# Editing a minibinder against a zinc/iron-chelating domain-containing protein

The target was a zinc/iron-chelating domain-containing protein from Acidobacteriota.

Target sequence: MKPLTKTKALAKLKKMKTNYQRFVRDEYEHKAKDCLTCEVQGICCTDAHFVNVHITRLEAVAITKALEKLDRATLEIVYQRVSETIEKYDLNDSGDTLEKKFACPLFEKGTGCLVHKEGKPLPCITHACYENKEDLPPNTVQLKRESAVELLNTRTFGNAWNWLPLPVWIRKIATERTENTEGLKSGLKI

Starting binder sequence: QEALIRFIEQAIQIAEEAEAQLRAAMSSEESDEEPPETYQVILRFYIRKIIQLILEYLSYLRNQ

Here is the predicted structure of the unmutated complex.
Amino acid sequence: MKPLTKTKALAKLKKMKTNYQRFVRDEYEHKAKDCLTCEVQGICCTDAHFVNVHITRLEAVAITKALEKLDRATLEIVYQRVSETIEKYDLNDSGDTLEKKFACPLFEKGTGCLVHKEGKPLPCITHACYENKEDLPPNTVQLKRESAVELLNTRTFGNAWNWLPLPVWIRKIATERTENTEGLKSGLKI
Amino acid sequence: QEALIRFIEQAIQIAEEAEAQLRAAMSSEESDEEPPETYQVILRFYIRKIIQLILEYLSYLRNQ
Repeated sequence: MKPLTKTKALAKLKKMKTNYQRFVRDEYEHKAKDCLTCEVQGICCTDAHFVNVHITRLEAVAITKALEKLDRATLEIVYQRVSETIEKYDLNDSGDTLEKKFACPLFEKGTGCLVHKEGKPLPCITHACYENKEDLPPNTVQLKRESAVELLNTRTFGNAWNWLPLPVWIRKIATERTENTEGLKSGLKI
Repeated sequence: QEALIRFIEQAIQIAEEAEAQLRAAMSSEESDEEPPETYQVILRFYIRKIIQLILEYLSYLRNQ
């Protein structure tokens, strides 16, 4: 495979997700209920019985860049929630995590998803409330895009498989940045 | 029985999408692809998706 720089890979990822969001909006969301009238706004991100979002390293880098645009106080709260989520739901990067559920630490009551405009994971792009089962997007719609994300990730970082729970990857990226900052005795914490 | 049918339908969907993506990779332009590596990544991705589906179904059966 032809390698990609991180910058080029992030640009391709953003373009793909923007096109994907447009595709879902045009082909499926007109069949879905309006989220503005939902009595349980945010439950799709915070109900630990359903949420199982896994991302790649490339997606984690994109999310981290989006989170860095937040004010420092908010960012510290987000990283604290990431750490608490990992502990509460026993998330790790060495076992089988495919069955792990968790409440998303990137949802902020009153604001919504903190990465709604940039960095949104693929399952979150396709999520909507449909009245008819047959109106749901088929699984192949997301699978095609997940395969494309894996290819971009492999061209950038060279790993064949590194899908992990969202909070785990966010912490790993934060840890890598702290370790790369020489001379800091009290580096950034997760 | 509905769970088994749903599992089979999902497995068929994954297999069909895998075939489509592998076919696209085989007929893609030579400008920025090395087909064996691209083919290997795509194949591995879909194999792991099928494994994930099987594990979810086994978990369902174990919890009945």

All structures and binding outcomes here were predicted by computation, and none was measured.

## Helix 1 and the target's helical face

The first candidate carried I14F, in binder helix 1, where isoleucine rested against target L143. Predicted stability was essentially unchanged, and the starting design remained the baseline. Phenylalanine met the same leucine, suggesting that either hydrophobic side chain could cover it.

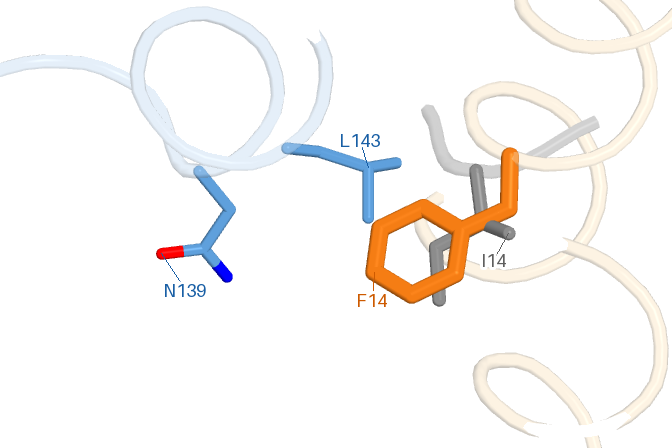
I14F beside target N139 and L143, with the old side chain gray, the new one orange and target residues blue. Only one of the repeated predictions is pictured each time, with dashes for its possible hydrogen bonds; some don't hold up in repeat predictions, and the text doesn't count them.

Q13E and E17Q moved a negative charge one turn along helix 1. Binder Q13 had grazed target N139 and T140, while E17 lay against T140. The pair was predicted to neither stabilize nor destabilize the complex and was dropped. Both new residues kept the old contacts, so the placement of the charge seemed unimportant in this baseline.

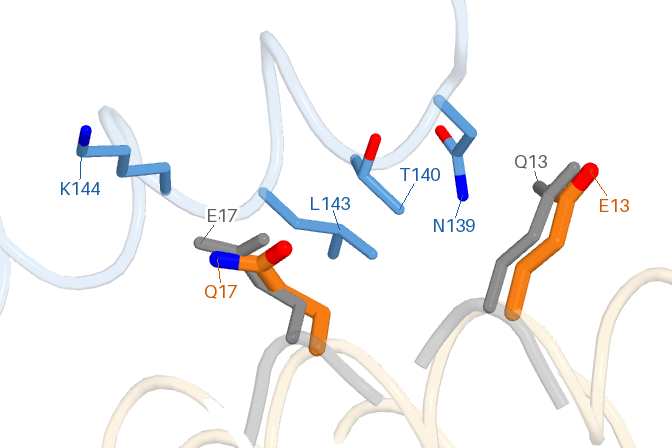
Q13E and E17Q with target N139, T140, L143 and K144.

Q21Y replaced a glutamine that brushed target K144, and Y46N, in helix 2, replaced a tyrosine packed against target S147. This candidate was predicted to destabilize the complex and was set aside. Its pose was too uncertain to assign contacts. Losing the ring at binder position 46 may have loosened the packing, although added bulk at 21 could also have been responsible.

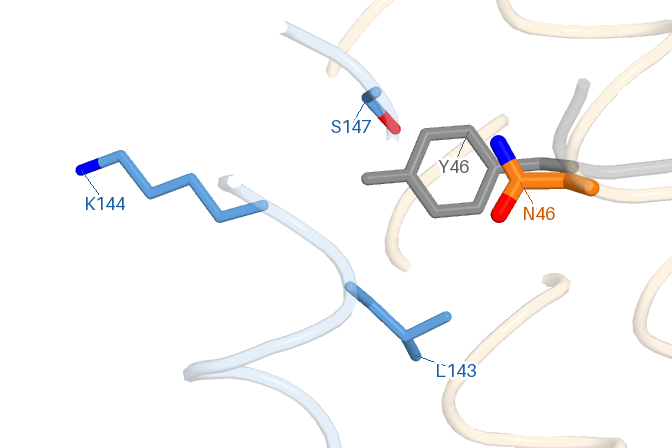
Y46N with target L143, K144 and S147.

## Helix 2's central contact and the periphery

E37W and F45W introduced two tryptophans. Binder E37, in the loop, had touched target M1 and hydrogen-bonded to its backbone, while F45 sat among target E146, S147, E150 and W163. The edits were predicted to destabilize the complex and were discarded. No reliable pose emerged. The larger indole may have fitted poorly in the phenylalanine's site, but its effect could not be separated from the loop edit.

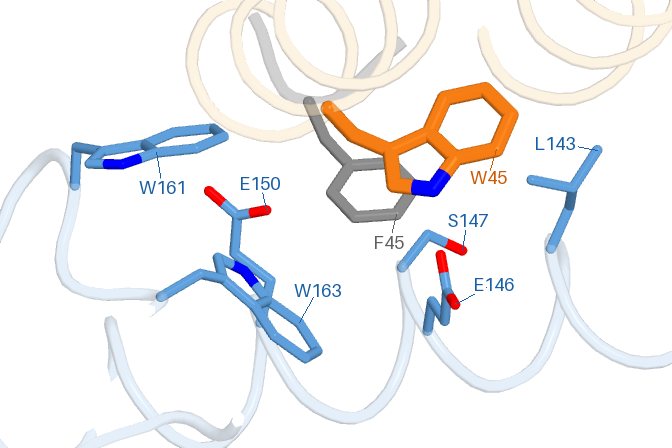
F45W among target L143, E146, S147, E150, W161 and W163.

Q10E added a charge to helix 1 where glutamine only skimmed target N139. The modelled complex was about as stable as before, and the baseline stood. Glutamate made equally little contact, probably leaving it too peripheral to matter.

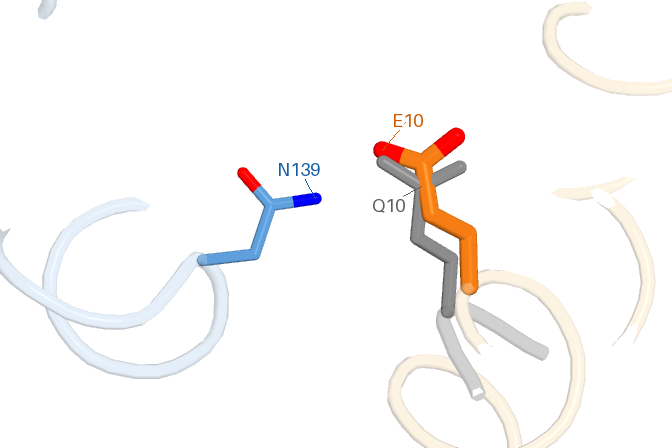
Q10E near target N139.

In the binder loop, S31G and D32E changed a serine with no consistent target partner and an aspartate that just reached target K2. Predicted stability held level, and neither edit was kept. Neither new residue engaged the target steadily, as might be expected of a flexible, solvent-facing stretch.

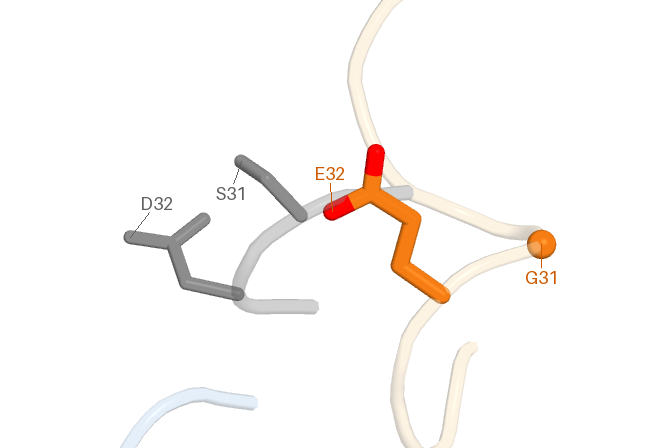
S31G and D32E, with the old binder laid onto the new pose and no target residue near enough to draw.

D32G changed that same aspartate, while F45R replaced the ring nestled among target E146, S147, E150 and W163. Together they were predicted to destabilize the complex severely and were rejected. The binder could not be placed with confidence. Arginine might appear suited to the nearby glutamates, but the site probably favored a flat, nonpolar ring against their carbon chains and the tryptophan. A cost from the more flexible loop could not be excluded.

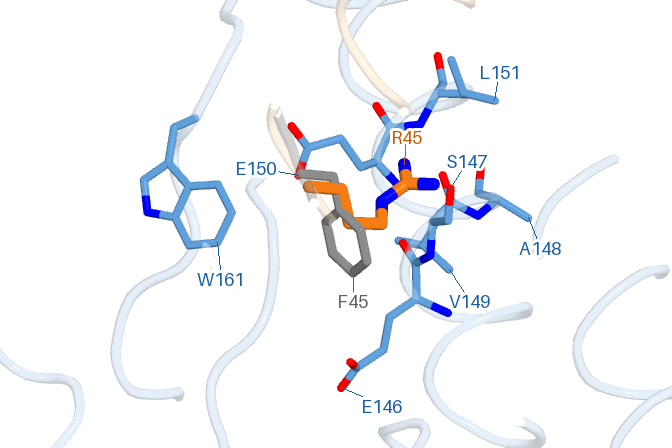
F45R, laid onto the baseline pose, with target residues including E146, S147, E150, L151 and W161.

## Helix 2 and the target's loops

Y46F removed the hydroxyl from the binder tyrosine beside target S147, and Q52K replaced a glutamine lying against target L98. The pair was predicted to stabilize the complex and became the baseline. Binder F46 now packed against target L143, and K52 retained the L98 contact while hydrogen-bonding to target N52. On helix 1, Q13 gained a hydrogen bond to the target N139 backbone. Lysine plausibly suited its site by offering both a nonpolar stem and a donor tip, and phenylalanine by facing a leucine, but neither edit was tested alone.

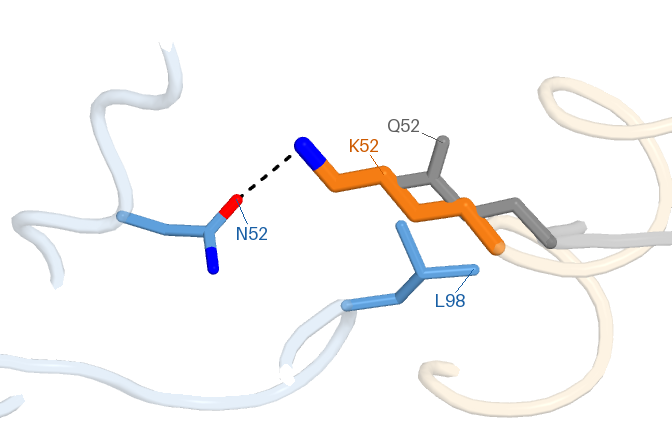
Binder edit Q52K with target N52 and L98.

R44K and R48Y replaced two arginines on helix 2. In this baseline, binder R44 formed a salt bridge with target E150, hydrogen-bonded to N159 and touched W161, which binder R48 also leaned on. The candidate was predicted to stabilize the complex, and both edits were carried forward. Binder K44 made only a hydrogen bond to the target A160 backbone, whereas Y48 spread across target L98, W161 and W163. Farther away, binder E17 gained a salt bridge with target K144. An aromatic ring filling a hydrophobic patch was a plausible explanation, though the gain belonged to the pair.

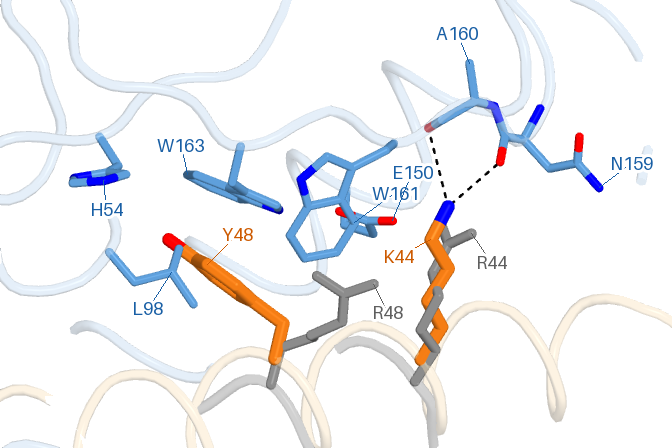
R44K and R48Y with target H54, L98, E150, N159, A160, W161 and W163.

## The polar edges

E17Q was next paired with L53S. Binder E17 now lay against target L143 and made the salt bridge to K144, while binder L53 had no regular target contact. These edits were predicted to destabilize the complex and were not retained. Q17 touched target T140, L143 and K144 but lacked the ion pair. E17Q had been tolerated before that bridge existed, so the charge may have become useful. Alternatively, serine at 53 may have weakened the binder's own helix.

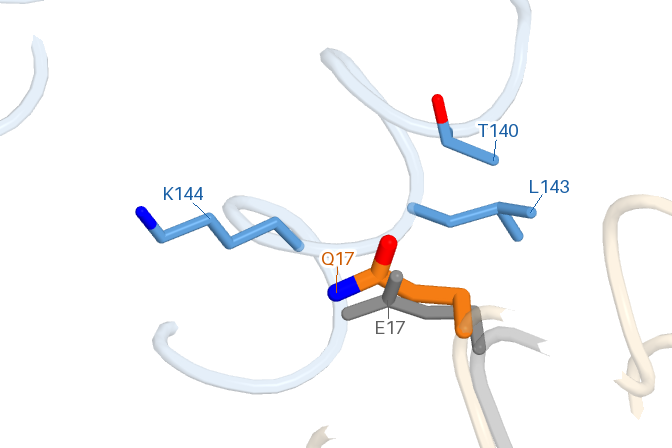
E17Q with target T140, L143 and K144.

Toward the end of helix 2, L55K and E56N replaced residues resting on target L98 and E99, respectively. No appreciable change in stability was predicted, so the baseline stayed. Binder K55 kept L98 and added a salt bridge to target D96, and N56 hydrogen-bonded to target K101 and the L98 backbone. These polar contacts may have done little more than replace interactions with water.

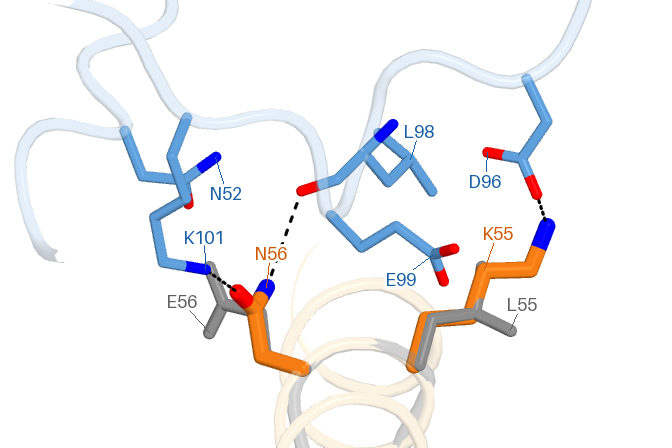
L55K and E56N with target N52, D96, L98, E99 and K101.

Q13E was then tried alone, with the binder glutamine now touching target N139 and T140 and bonding to the N139 backbone. The edit was predicted to be roughly neutral and was left out. Glutamate stayed against N139 without the hydrogen bond, suggesting that this bond contributed little.

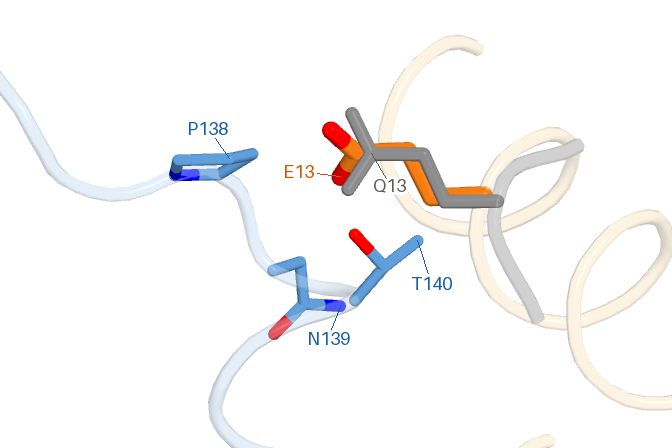
Q13E with target P138, N139 and T140.

## Around target L143 and S147

F46W enlarged a binder ring that, in the current baseline, only lightly touched target L143 and S147. It was predicted to destabilize the complex, and phenylalanine was retained. Tryptophan packed against L143, but binder E17 lost both that leucine and its bridge to target K144, and binder V41 lost target E150. The bulkier ring probably made its own contact at its neighbors' expense.

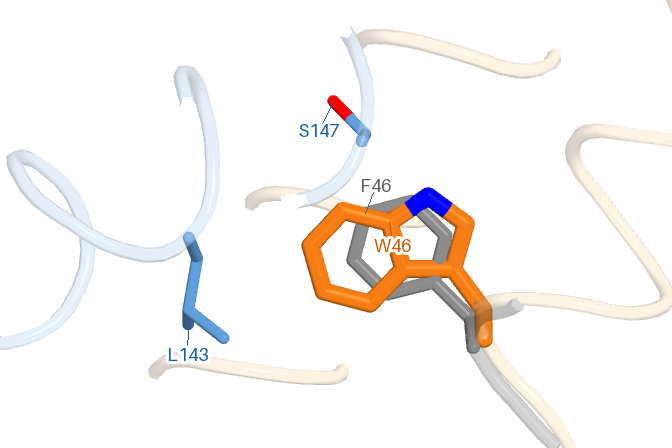
F46W with target L143 and S147.

Q21E and I50L altered a binder glutamine that now hydrogen-bonded to target S147 and an isoleucine with no lasting target contact. The candidate was predicted to destabilize the complex greatly and was dropped. Without a dependable pose, the cause remained uncertain. Glutamate would have removed the amide donor and placed a charge at the interface, while leucine might have disturbed packing within the binder.

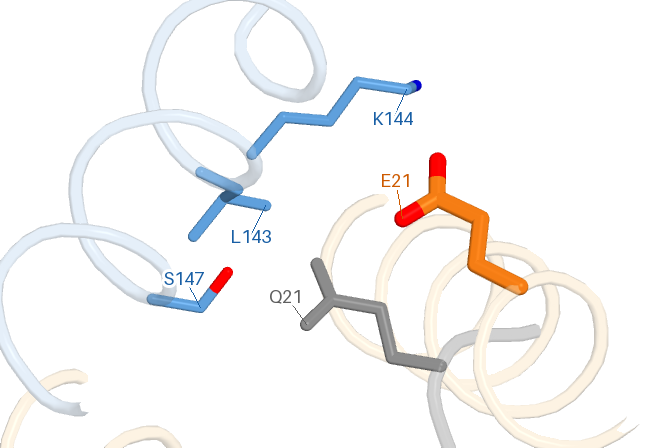
Q21E, laid onto the baseline pose, with target L143, K144 and S147.

## Near the target's N-terminus

T38V replaced a binder threonine that grazed target M1 and L151, and K44R restored arginine where lysine bonded to the target A160 backbone. Computed stability was about the same, and neither edit was adopted. Binder V38 settled against M1, and R44 regained its bridge to target E150, with hydrogen bonds to T154 and the N159 backbone. Binder I42 lost its contact with target L151, which may have offset those additions.

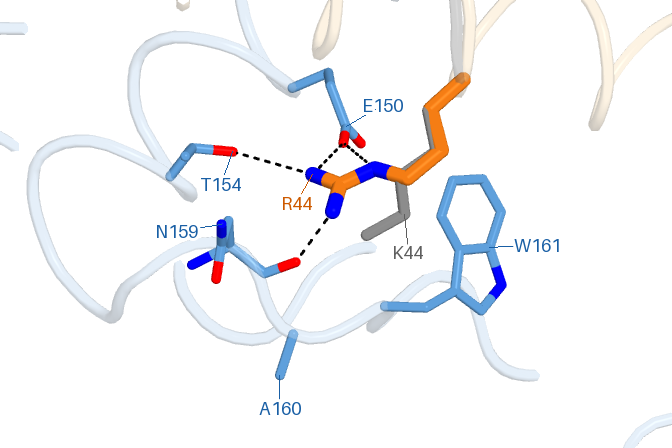
K44R with target E150, T154, N159, A160 and W161.

E37S shortened the binder loop glutamate that lay on target M1 and bonded to its backbone. This single edit was predicted to stabilize the complex and joined the baseline. Serine itself scarcely reached M1, but binder E34 gained a backbone-to-backbone hydrogen bond with it, and binder P36 came against target N159. The smaller, uncharged residue probably let the loop's main chain settle closer to the target.

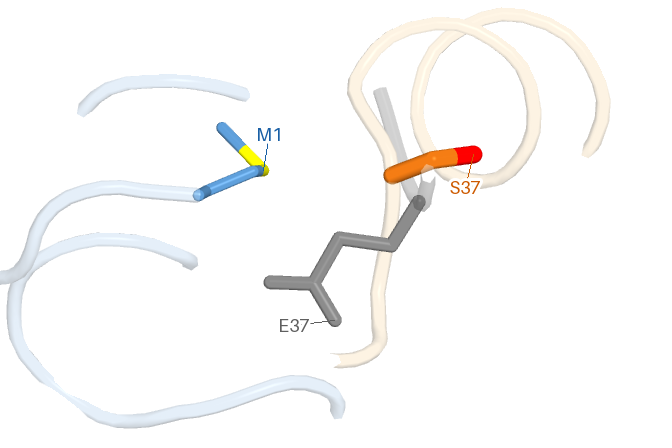
E37S beside target M1.

## The flanks of the helical interface

I47T and L55K changed a binder isoleucine without a steady target partner and the leucine resting on target L98. They were predicted to destabilize the complex sharply and were rejected. Binder K55 still touched L98, and K44 and F46 gained contacts with target E150 and L143, but on helix 1, Q13 lost target N139 and I14 lost L143. Since L55K had been tolerated alongside E56N, I47T was the likelier cause. A polar threonine may have upset the packing that positioned helix 1.

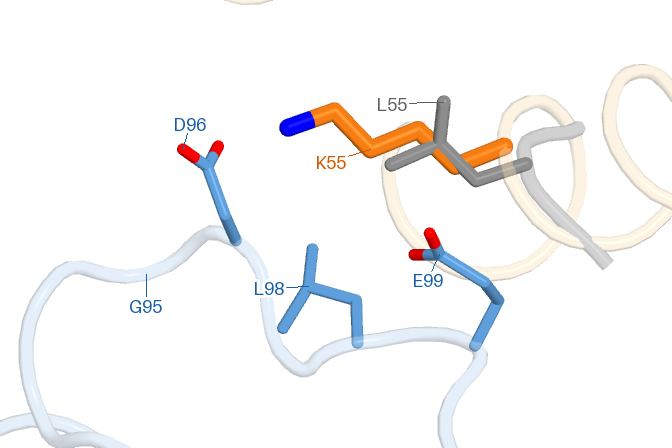
L55K with target G95, D96, L98 and E99.

Q21E was combined with I51E, replacing the binder glutamine bonded to target S147 and an isoleucine at the fringe of target L98. This pair was predicted to destabilize the complex strongly, and the baseline was kept. No trustworthy pose was obtained. Both candidates containing Q21E had fared very poorly, which cast suspicion on that charge without isolating it. Putting an acid at hydrophobic position 51 could also have been costly.

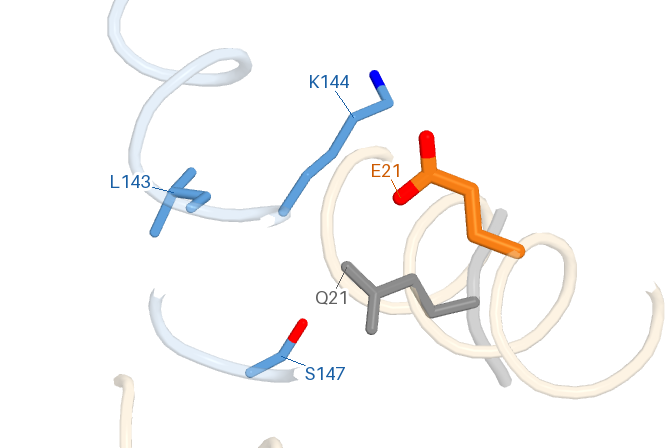
Q21E overlaid on the baseline pose beside target L143, K144 and S147.

## The whole interface

The best design carried E37S, R44K, Y46F, R48Y and Q52K. It was predicted to form a far more stable complex than the starting binder, with a confidently modelled interface.

Final binder sequence: QEALIRFIEQAIQIAEEAEAQLRAAMSSEESDEEPPSTYQVILKFFIYKIIKLILEYLSYLRNQ

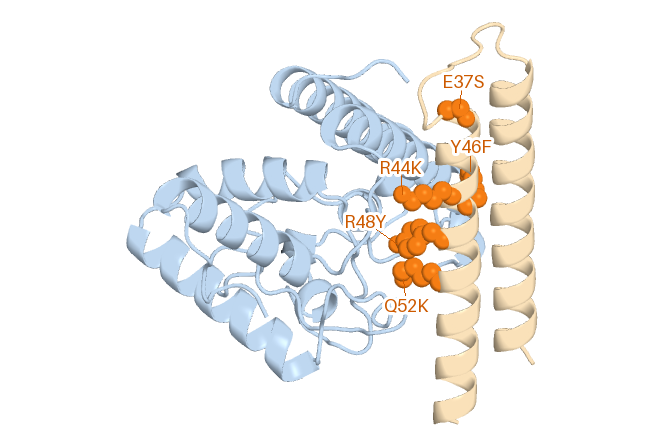
The final complex, with the target pale blue, the binder pale orange and side chains that differ from the start as orange spheres.

The predictions favored a binder whose helix 2 presented aromatic rings: F45 against target L143, E146, S147, E150 and W163, and Y48 across target L98, W161 and W163. Aliphatic V41 and I42 covered target L151, while the long, basic K49 and K52 reached target E146 and N52. Helix 1 supplied a hydrophobic residue at 14 for target L143, an acid at 17 for target K144 and a neutral amide at 21 for target S147. In the loop, a small serine at 37 was favored, with backbone hydrogen bonds to target M1 nearby.

The predictions disfavored tryptophan at binder position 46. With less certainty, because the edits came in pairs, they also argued against asparagine at 46, tryptophan or arginine at 45, glutamate at 21, and polar replacements for I47, I51 or L53, even though those three hardly met the target. Extra salt bridges and hydrogen bonds at the edges brought no predicted gain, whereas well-fitted rings and a closely seated loop accompanied the improvements.